Interviewer: This site poses a mixed problem: aromatic and greasy side chains lie close to a run of acidic ones, and a strand edge offers backbone to pair with. A binder has to satisfy all three at once. The target is a DPH-type MB domain-containing protein from Paenibacillaceae, and the sequence shown may be one domain of it.
Target sequence: MWQLRIYDMKHFWDGNYHLMELVKEVSEEPEKDCIYEIDGKTYRWCAISPENKVIGVKEISLNREPEEEDDDEFKCPYCGNVYEDAWELSSDEDRIECPCCGSEIEYEKDVSITYTVSPVKMSPIVTL
Starting binder, a 63-residue minibinder: GRHKTVWVPIAKDASMPEIRAKSEEALAEANEEDPDPEKYYIDFPILKEKDGQQYIILFLKKN

A model of the two together, with the target as the first chain:
């Protein structure tokens, strides 16, 4: 039996899988690197121990009816994860995989240029 | 910032101790580079393969 357990980094790294809360048992290895729906909740596949037939999962939020958003904040429309270093992304339209939920998202970074122009000294004027 | 995402390359056959060591190294580096006295901790990781390279993605947070 394969066990899906709430991921706890220390217990997973120490091999103490039984200390992580059991969420579900399944007879065959489930799909990896995906999202599971179990009893009305959504879980992100995080890690696997094939030798022990354990998968670590983390409960996440998932918006199943996402819409395009224009914002000064880069937020995944599916899981709501915020990317605070998005200012480093190219200003070209591009596609990335959300590192949190694994969904494909497309972005367009708009860069605008403005000028602050200040007077200093008016040119001399001569009346004729 | 209060959140940081770090992609750490690891070998495909990396052992659990190796994954732990690389994760703790990446956390220490993130905290060393950050001028904030409040330190990041690893909220959770995700194992990921992309373009033939295995990574551990670390989601770092501050209290």
How does the starting binder sit on it?

Designer: Its helix lies against the target's Phe12 and Trp13, with binder Arg20 paired to target Asp14. Its second strand runs along the target strand containing Arg44 to Ala47, and its first and third strands cover target Pro99. Bear in mind that everything here is computed: a model predicts the structures, and its own scoring of the interface, not a laboratory test, decides which variant is favored.

Interviewer: Take the first variant, M16K with P45L. Residue 16 is on the binder's helix and residue 45 on its second strand. What happens?

Designer: The pair is predicted to weaken binding, so the template stays as it is. In the template, binder Met16 rests on target Phe12 and Trp13, and binder Pro45 covers target Tyr7. The variant's predicted pose is too uncertain to read new contacts. Lysine's charge probably suits that aromatic patch less well than methionine, but the two substitutions can't be separated here.

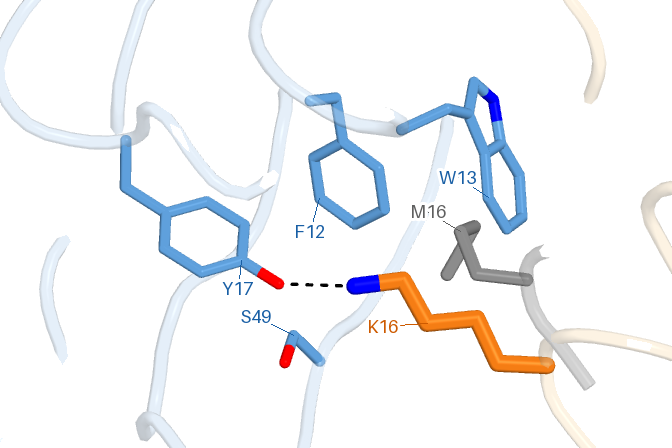
M16K on the binder's helix, with the old side chain in gray, the new one in orange and target residues, including Phe12 and Trp13, in blue. Each close-up shows one of several predicted models, with close polar atoms joined by dashes; the text goes by what most predictions agree on, which may be fewer bonds.

Interviewer: Then E24D, I57F and F59Y together: one on the helix, two on the third strand.

Designer: A large predicted loss, and the template is kept. Binder Glu24 only grazes target Trp13, whereas binder Ile57 and Phe59 both sit on target Pro99, and Phe59 also reaches target Cys100. The new pose can't be trusted in detail. One possible reason is that F59Y brings a polar hydroxyl to a nonpolar contact, though nothing isolates it from its partners.

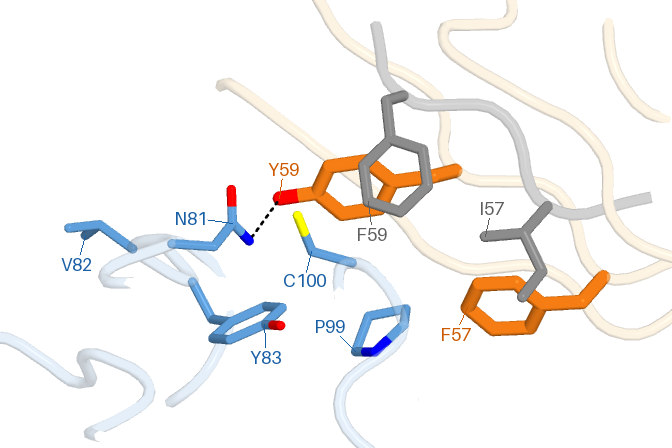
I57F and F59Y on the binder's third strand, near target Val82, Tyr83, Pro99 and Cys100.

Interviewer: What about G1V, at the very start of the binder's chain?

Designer: The calculation is indifferent, and the template doesn't change. Residue 1 sits at the fringe of target Glu84 both before and after. Elsewhere, the backbone of binder Thr5 gains a hydrogen bond to target Asp85, while binder Asp43 loses its salt bridge with target Lys58. With so little contact at position 1, a small effect is unsurprising.

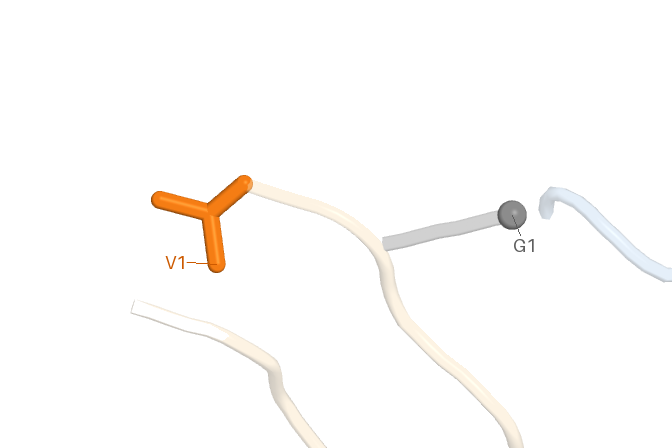
G1V at the start of the binder, with the old binder laid onto the new pose and no target residue close enough to draw.

Interviewer: P45L comes back, this time alone. Does that settle anything?

Designer: It does: P45L by itself is disfavored by the calculation, so the template keeps proline. Leucine is enough to cause a loss without M16K, whose own share remains unknown. Pro45 packs against target Tyr7, and the leucine variant again gives no dependable pose. Both side chains are nonpolar, so polarity doesn't explain the result, and the contacts don't either.

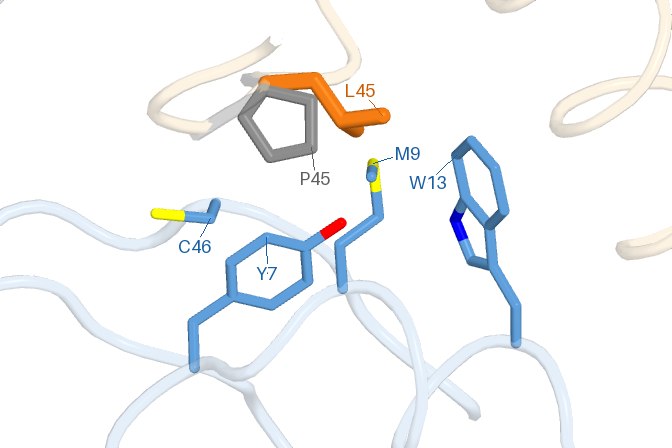
P45L on the binder's second strand, near target Tyr7, Met9, Trp13 and Cys46.

Interviewer: Two positions along, L47Q puts a polar side chain where a greasy one was.

Designer: That substitution is predicted to strengthen binding, and it enters the template. Binder Leu47 lies on target Trp45 and Ala47 while its backbone pairs with that of target Cys46. Gln47 keeps all of this, and its side chain adds a hydrogen bond to the backbone of target Ile48. The likely reason is that an amide can make that bond and leucine cannot. The binder's Asp43 loses its salt bridge with target Lys58, evidently an affordable cost.

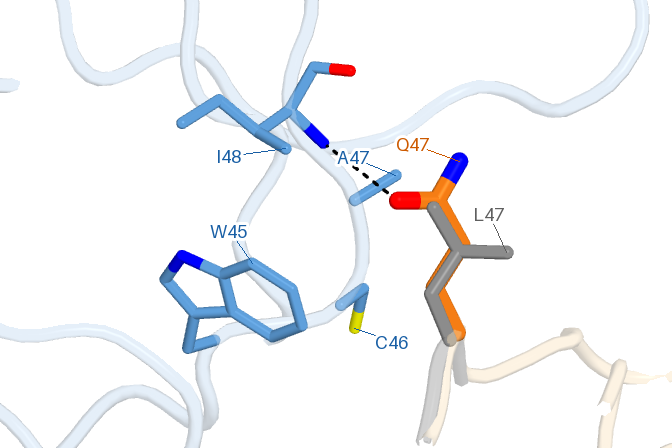
L47Q on the binder's second strand, beside target Trp45, Cys46, Ala47 and Ile48.

Interviewer: On that new template, R20K is combined with I42E. One keeps its charge; the other gains one.

Designer: Together they bring a predicted gain, and both are carried forward. Lys20 gives up arginine's hydrogen bond to the backbone of target Trp13 but still packs there and keeps the salt bridge with target Asp14. Glu42 stays against target Met9 and adds a hydrogen bond to target Tyr7. The binder's first residues also resettle: Gly1 pairs backbone to backbone with target Val82, and Arg2 forms a salt bridge with target Glu73. The new polar contacts plausibly help, but credit can't be divided.

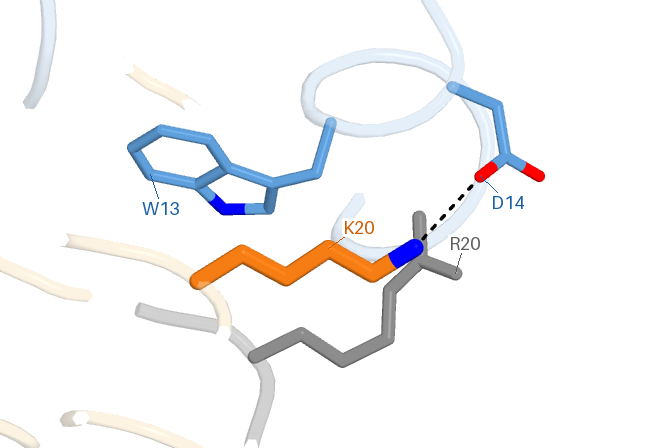
R20K on the binder's helix, facing target Trp13 and Asp14.

Interviewer: Now F44Q, on the second strand. Could an amide work here as it does at 47?

Designer: No, it is predicted to weaken binding severely, and phenylalanine stays. Phe44 packs on target Tyr7 and Lys58. Gln44 still touches Tyr7, reaches target Asp8 and makes a side-chain hydrogen bond to the backbone of target Met9, yet it leaves Lys58. Binder Gly1 and Arg2 also lose their contacts with target Val82 and Glu73. I infer that one hydrogen bond doesn't repay the lost aromatic surface.

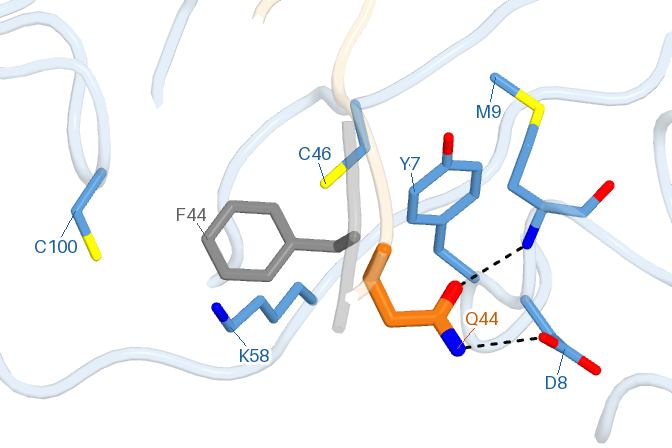
F44Q on the binder's second strand, near target Tyr7, Asp8, Met9 and Lys58.

Interviewer: Y40R sets a positive charge in a binder loop, close to acidic target residues. Does the charge pay?

Designer: Not by this calculation, which strongly disfavors it; the template holds. Binder Tyr40 makes a hydrogen bond to target Glu84. An arginine could in principle pair with that acid, but the variant has no pose firm enough to show whether it does. The contacts leave the size of the loss unexplained.

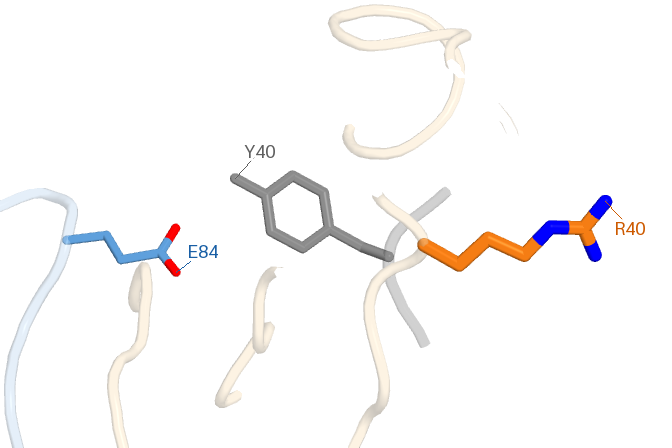
Y40R in a binder loop near target Glu84, with the variant laid onto the earlier design's pose.

Interviewer: H3V, K20R and Q47L are made together, the latter two restoring starting residues.

Designer: The trio is disfavored, and the template is unchanged. Val3 loses the hydrogen bond that binder His3 makes to target Asn81, though its backbone still pairs with target Val82 and Glu84. Arg20 keeps both the Trp13 contact and the Asp14 salt bridge. Leu47 drops the hydrogen bond to the backbone of target Ile48, which fits the gain seen when glutamine arrived, but the trio doesn't isolate it.

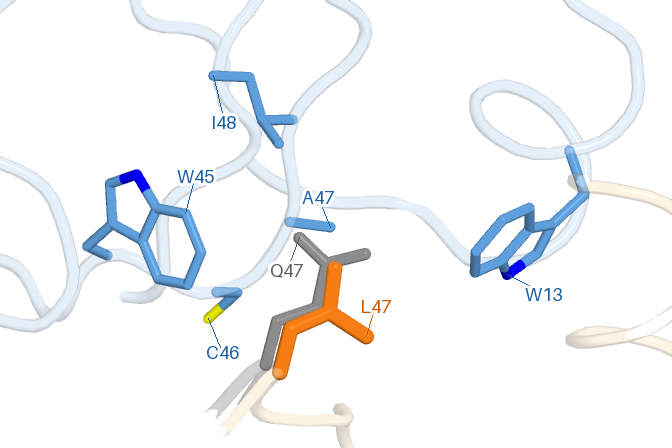
Q47L on the binder's second strand, beside target Trp45, Cys46, Ala47 and Ile48.

Interviewer: Another trio: R2M, T5A and I57H, spread over the loop and two strands.

Designer: Again a predicted loss, with nothing carried forward. Met2 still packs on target Val82 and Glu84 but cannot form arginine's salt bridge with target Glu73. Ala5 loses Thr5's hydrogen bonds to target Asp85 and its contact with target Tyr83. His57 actually sits more firmly on target Pro99 than isoleucine does. Lost polar pairing with acidic residues is the likeliest cause, though the three remain entangled.

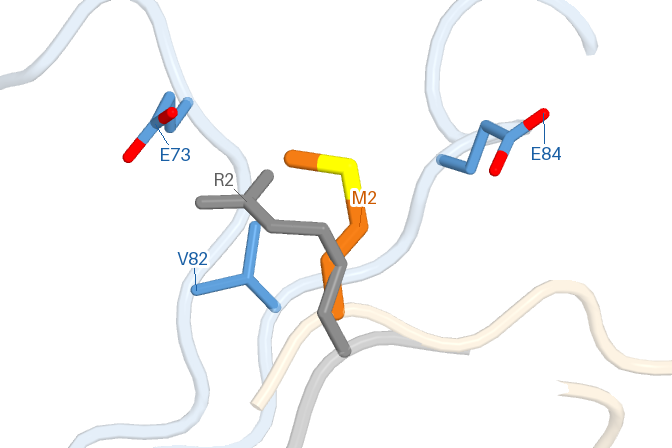
R2M in the binder's first loop, near target Glu73, Val82 and Glu84.

Interviewer: G1V appears once more, now on a changed template. Does the context matter?

Designer: It seems to: this time the substitution is predicted to weaken binding, and glycine stays. In the current template Gly1 pairs backbone to backbone with target Val82, a contact absent when G1V was neutral. Val1 packs on target Glu84 instead, and binder Arg2 loses its salt bridge with target Glu73. The lost pairing and charge contact probably account for the difference.

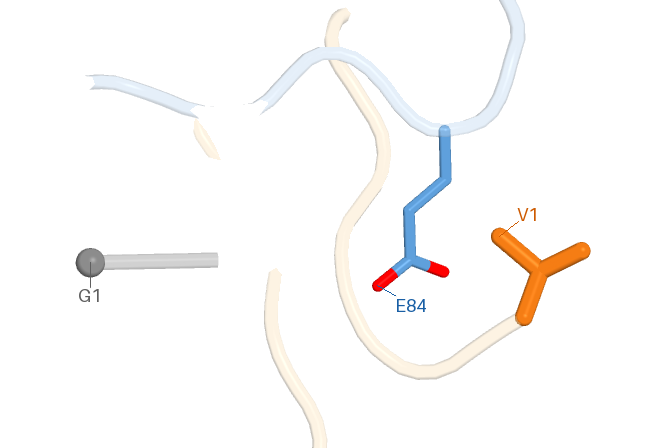
G1V at the start of the binder, near target Glu84, with the old binder laid onto the new pose.

Interviewer: K20L and Q47F both trade a polar side chain for a greasy one.

Designer: The calculation disfavors the pair heavily, so neither is kept. Binder Lys20 holds a salt bridge with target Asp14, which leucine cannot make, and phenylalanine cannot replace Gln47's side-chain hydrogen bond to target Ile48. Those losses are a reasonable explanation, but the pose is unclear and the shares are unknown.

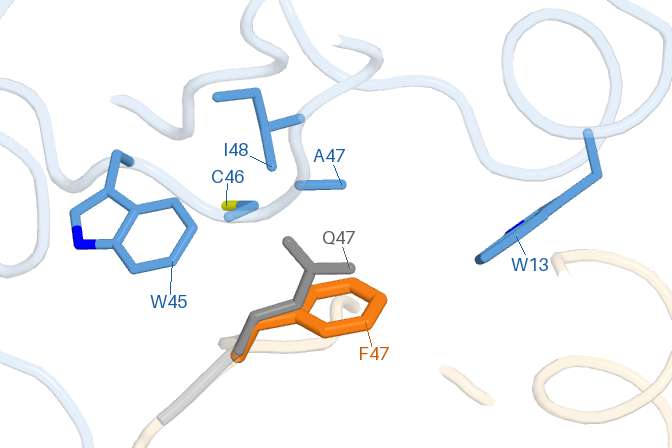
Q47F on the binder's second strand, near target Trp45, Cys46, Ala47 and Ile48.

Interviewer: H3E, E42I and F44L come as a set. What does the model make of them?

Designer: A steep predicted loss, leaving the template alone. Glu3 sits close to target Glu84, like charge against like, and loses both the Asn81 hydrogen bond and the backbone pairing with Val82 and Glu84. Ile42 keeps target Met9 but not the hydrogen bond to Tyr7, while Leu44 still covers Tyr7 and Lys58. Repulsion at position 3 is a natural suspect, not an isolated one.

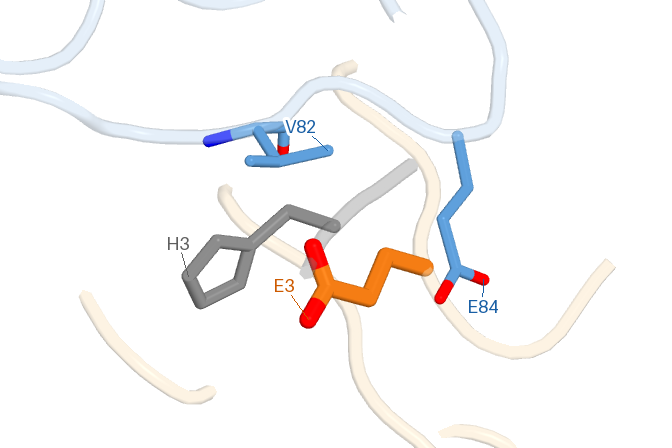
H3E in the binder's first loop, near target Val82 and Glu84, with the old binder laid onto the new pose.

Interviewer: K20R with I46V looks conservative: charge kept at one site, a slightly smaller greasy residue at the other.

Designer: It leaves predicted binding essentially level, and the template stands. Arg20 keeps its contacts with target Trp13 and Asp14 and adds a hydrogen bond to the Trp13 backbone. Val46 still packs on target Arg44 but no longer reaches Cys100. Both substitutions preserve the character of the side chain, which probably explains the small effect.

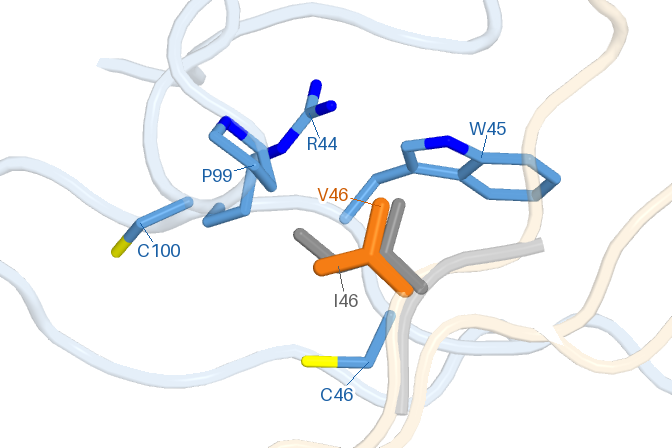
I46V on the binder's second strand, near target Arg44, Cys46 and Cys100.

Interviewer: Y40F, E42I and P45S follow, all in or near the second strand.

Designer: This combination is favored by the calculation, and all three join the template. Phe40 has no steady target contact, so Tyr40's hydrogen bond to target Glu84 is dispensable here. Ile42 stays on target Met9, and Ser45 swaps proline's packing on target Tyr7 for a hydrogen bond to it. Binder Arg2 now pairs with target Glu84 as well as Glu73. Serine's polar contact may contribute, but no single substitution can claim the gain.

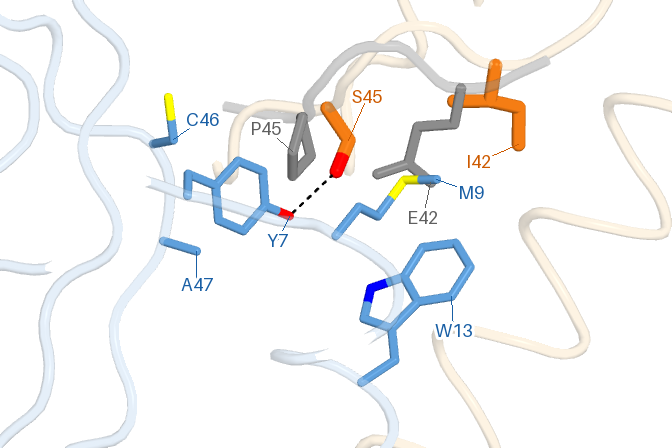
E42I and P45S on the binder's second strand, near target Tyr7, Met9 and Cys46.

Interviewer: F44Y adds just a hydroxyl to the aromatic ring. How much can that matter?

Designer: A great deal, according to the model: it predicts a large loss, and Phe44 remains. Tyr44 still packs on target Lys58, so the local contact doesn't explain the drop. Away from the site, binder Gly1 loses its pairing with target Val82, and Arg2 its salt bridge with Glu73. The added polarity may be unwelcome, but that is only an inference.

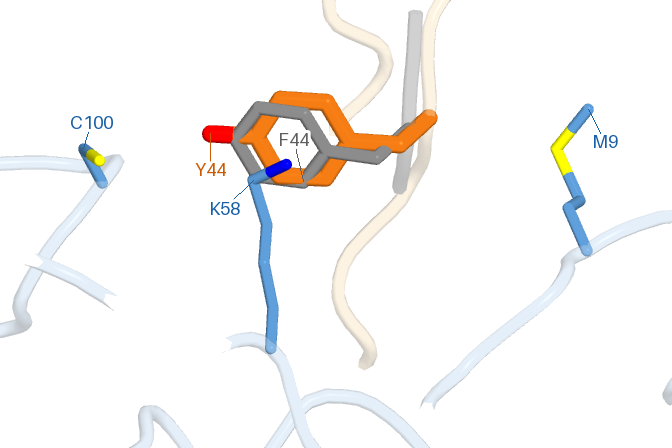
F44Y on the binder's second strand, near target Met9, Lys58 and Cys100.

Interviewer: I46R and Q47L exchange characters: the greasy position becomes charged and the polar one greasy.

Designer: Binding is predicted to weaken sharply, and neither is adopted. Arg46 does find partners: a salt bridge with target Asp33 and side-chain hydrogen bonds to the backbone of Pro99 and Cys100. But it also lies close to target Arg44, and Leu47 gives up the hydrogen bond to Ile48. Like charges near Arg44 may hurt, though the pair can't be untangled.

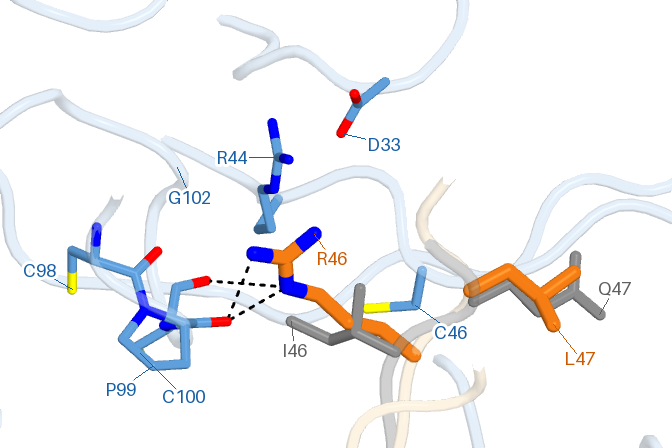
I46R and Q47L on the binder's second strand, near target Asp33, Arg44, Cys46, Pro99 and Cys100.

Interviewer: And I46E, alone, with the opposite charge?

Designer: It too is strongly disfavored, so isoleucine stays. Ile46 packs on target Arg44, Cys46 and Cys100. Glutamate might be expected to pair with Arg44, but the pose is too uncertain to show it. The simplest inference is that this spot wants a nonpolar side chain, which also fits the level result with valine.

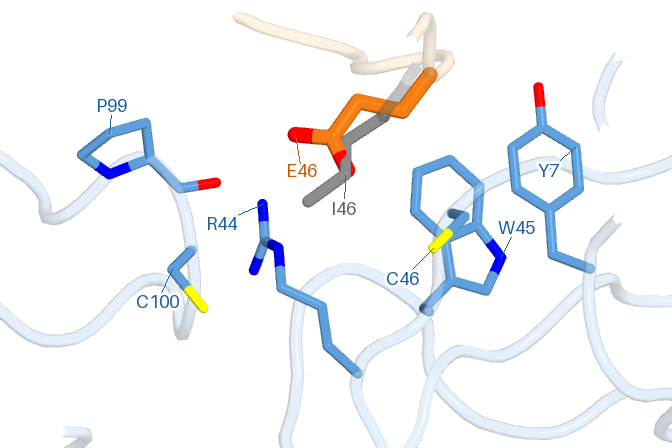
I46E on the binder's second strand, near target Arg44, Cys46, Pro99 and Cys100.

Interviewer: So which design comes out on top?

Designer: The template that came from Y40F, E42I and P45S. It differs from the starting binder by R20K, Y40F, P45S and L47Q, with position 42 back to isoleucine, and it is predicted to bind far more strongly than the start.
Best design: GRHKTVWVPIAKDASMPEIKAKSEEALAEANEEDPDPEKFYIDFSIQKEKDGQQYIILFLKKN

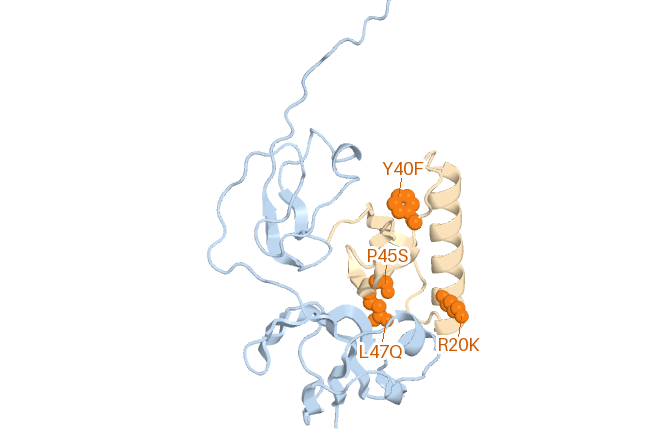
The whole complex, with the target in pale blue, the binder in pale orange and the side chains that differ from the start as orange spheres.

Interviewer: What does this target want from a binder?

Designer: The predictions favor a second strand with alternating demands. Position 44 wants phenylalanine: glutamine and tyrosine each fail alone, and leucine fails in company. Position 46 wants a nonpolar side chain such as isoleucine, with valine apparently tolerated and glutamate clearly not. Position 47 wants glutamine, which covers Trp45 and Ala47 and bonds to the Ile48 backbone. At 45, leucine is a poor choice; serine belongs to a favored set, though its own effect is untested.

On the helix, a positive residue at 20 suits target Asp14, and lysine and arginine both keep that salt bridge. Met16 suits the Phe12 and Trp13 patch, although the evidence against lysine there is shared with P45L.

In the first loop, Gly1, Arg2 and His3 engage Val82, Glu73, Asn81 and Glu84. Several disfavored variants lose part of that network, so it looks worth protecting. Avoid an acid at 3, but don't assume any positive charge nearby helps: Y40R is strongly disfavored. Position 42 accepts isoleucine or glutamate within favored sets, and positions 57 and 59, which cover Pro99, remain unresolved because their substitutions always come in groups. Whether any of these designs really binds is still unknown.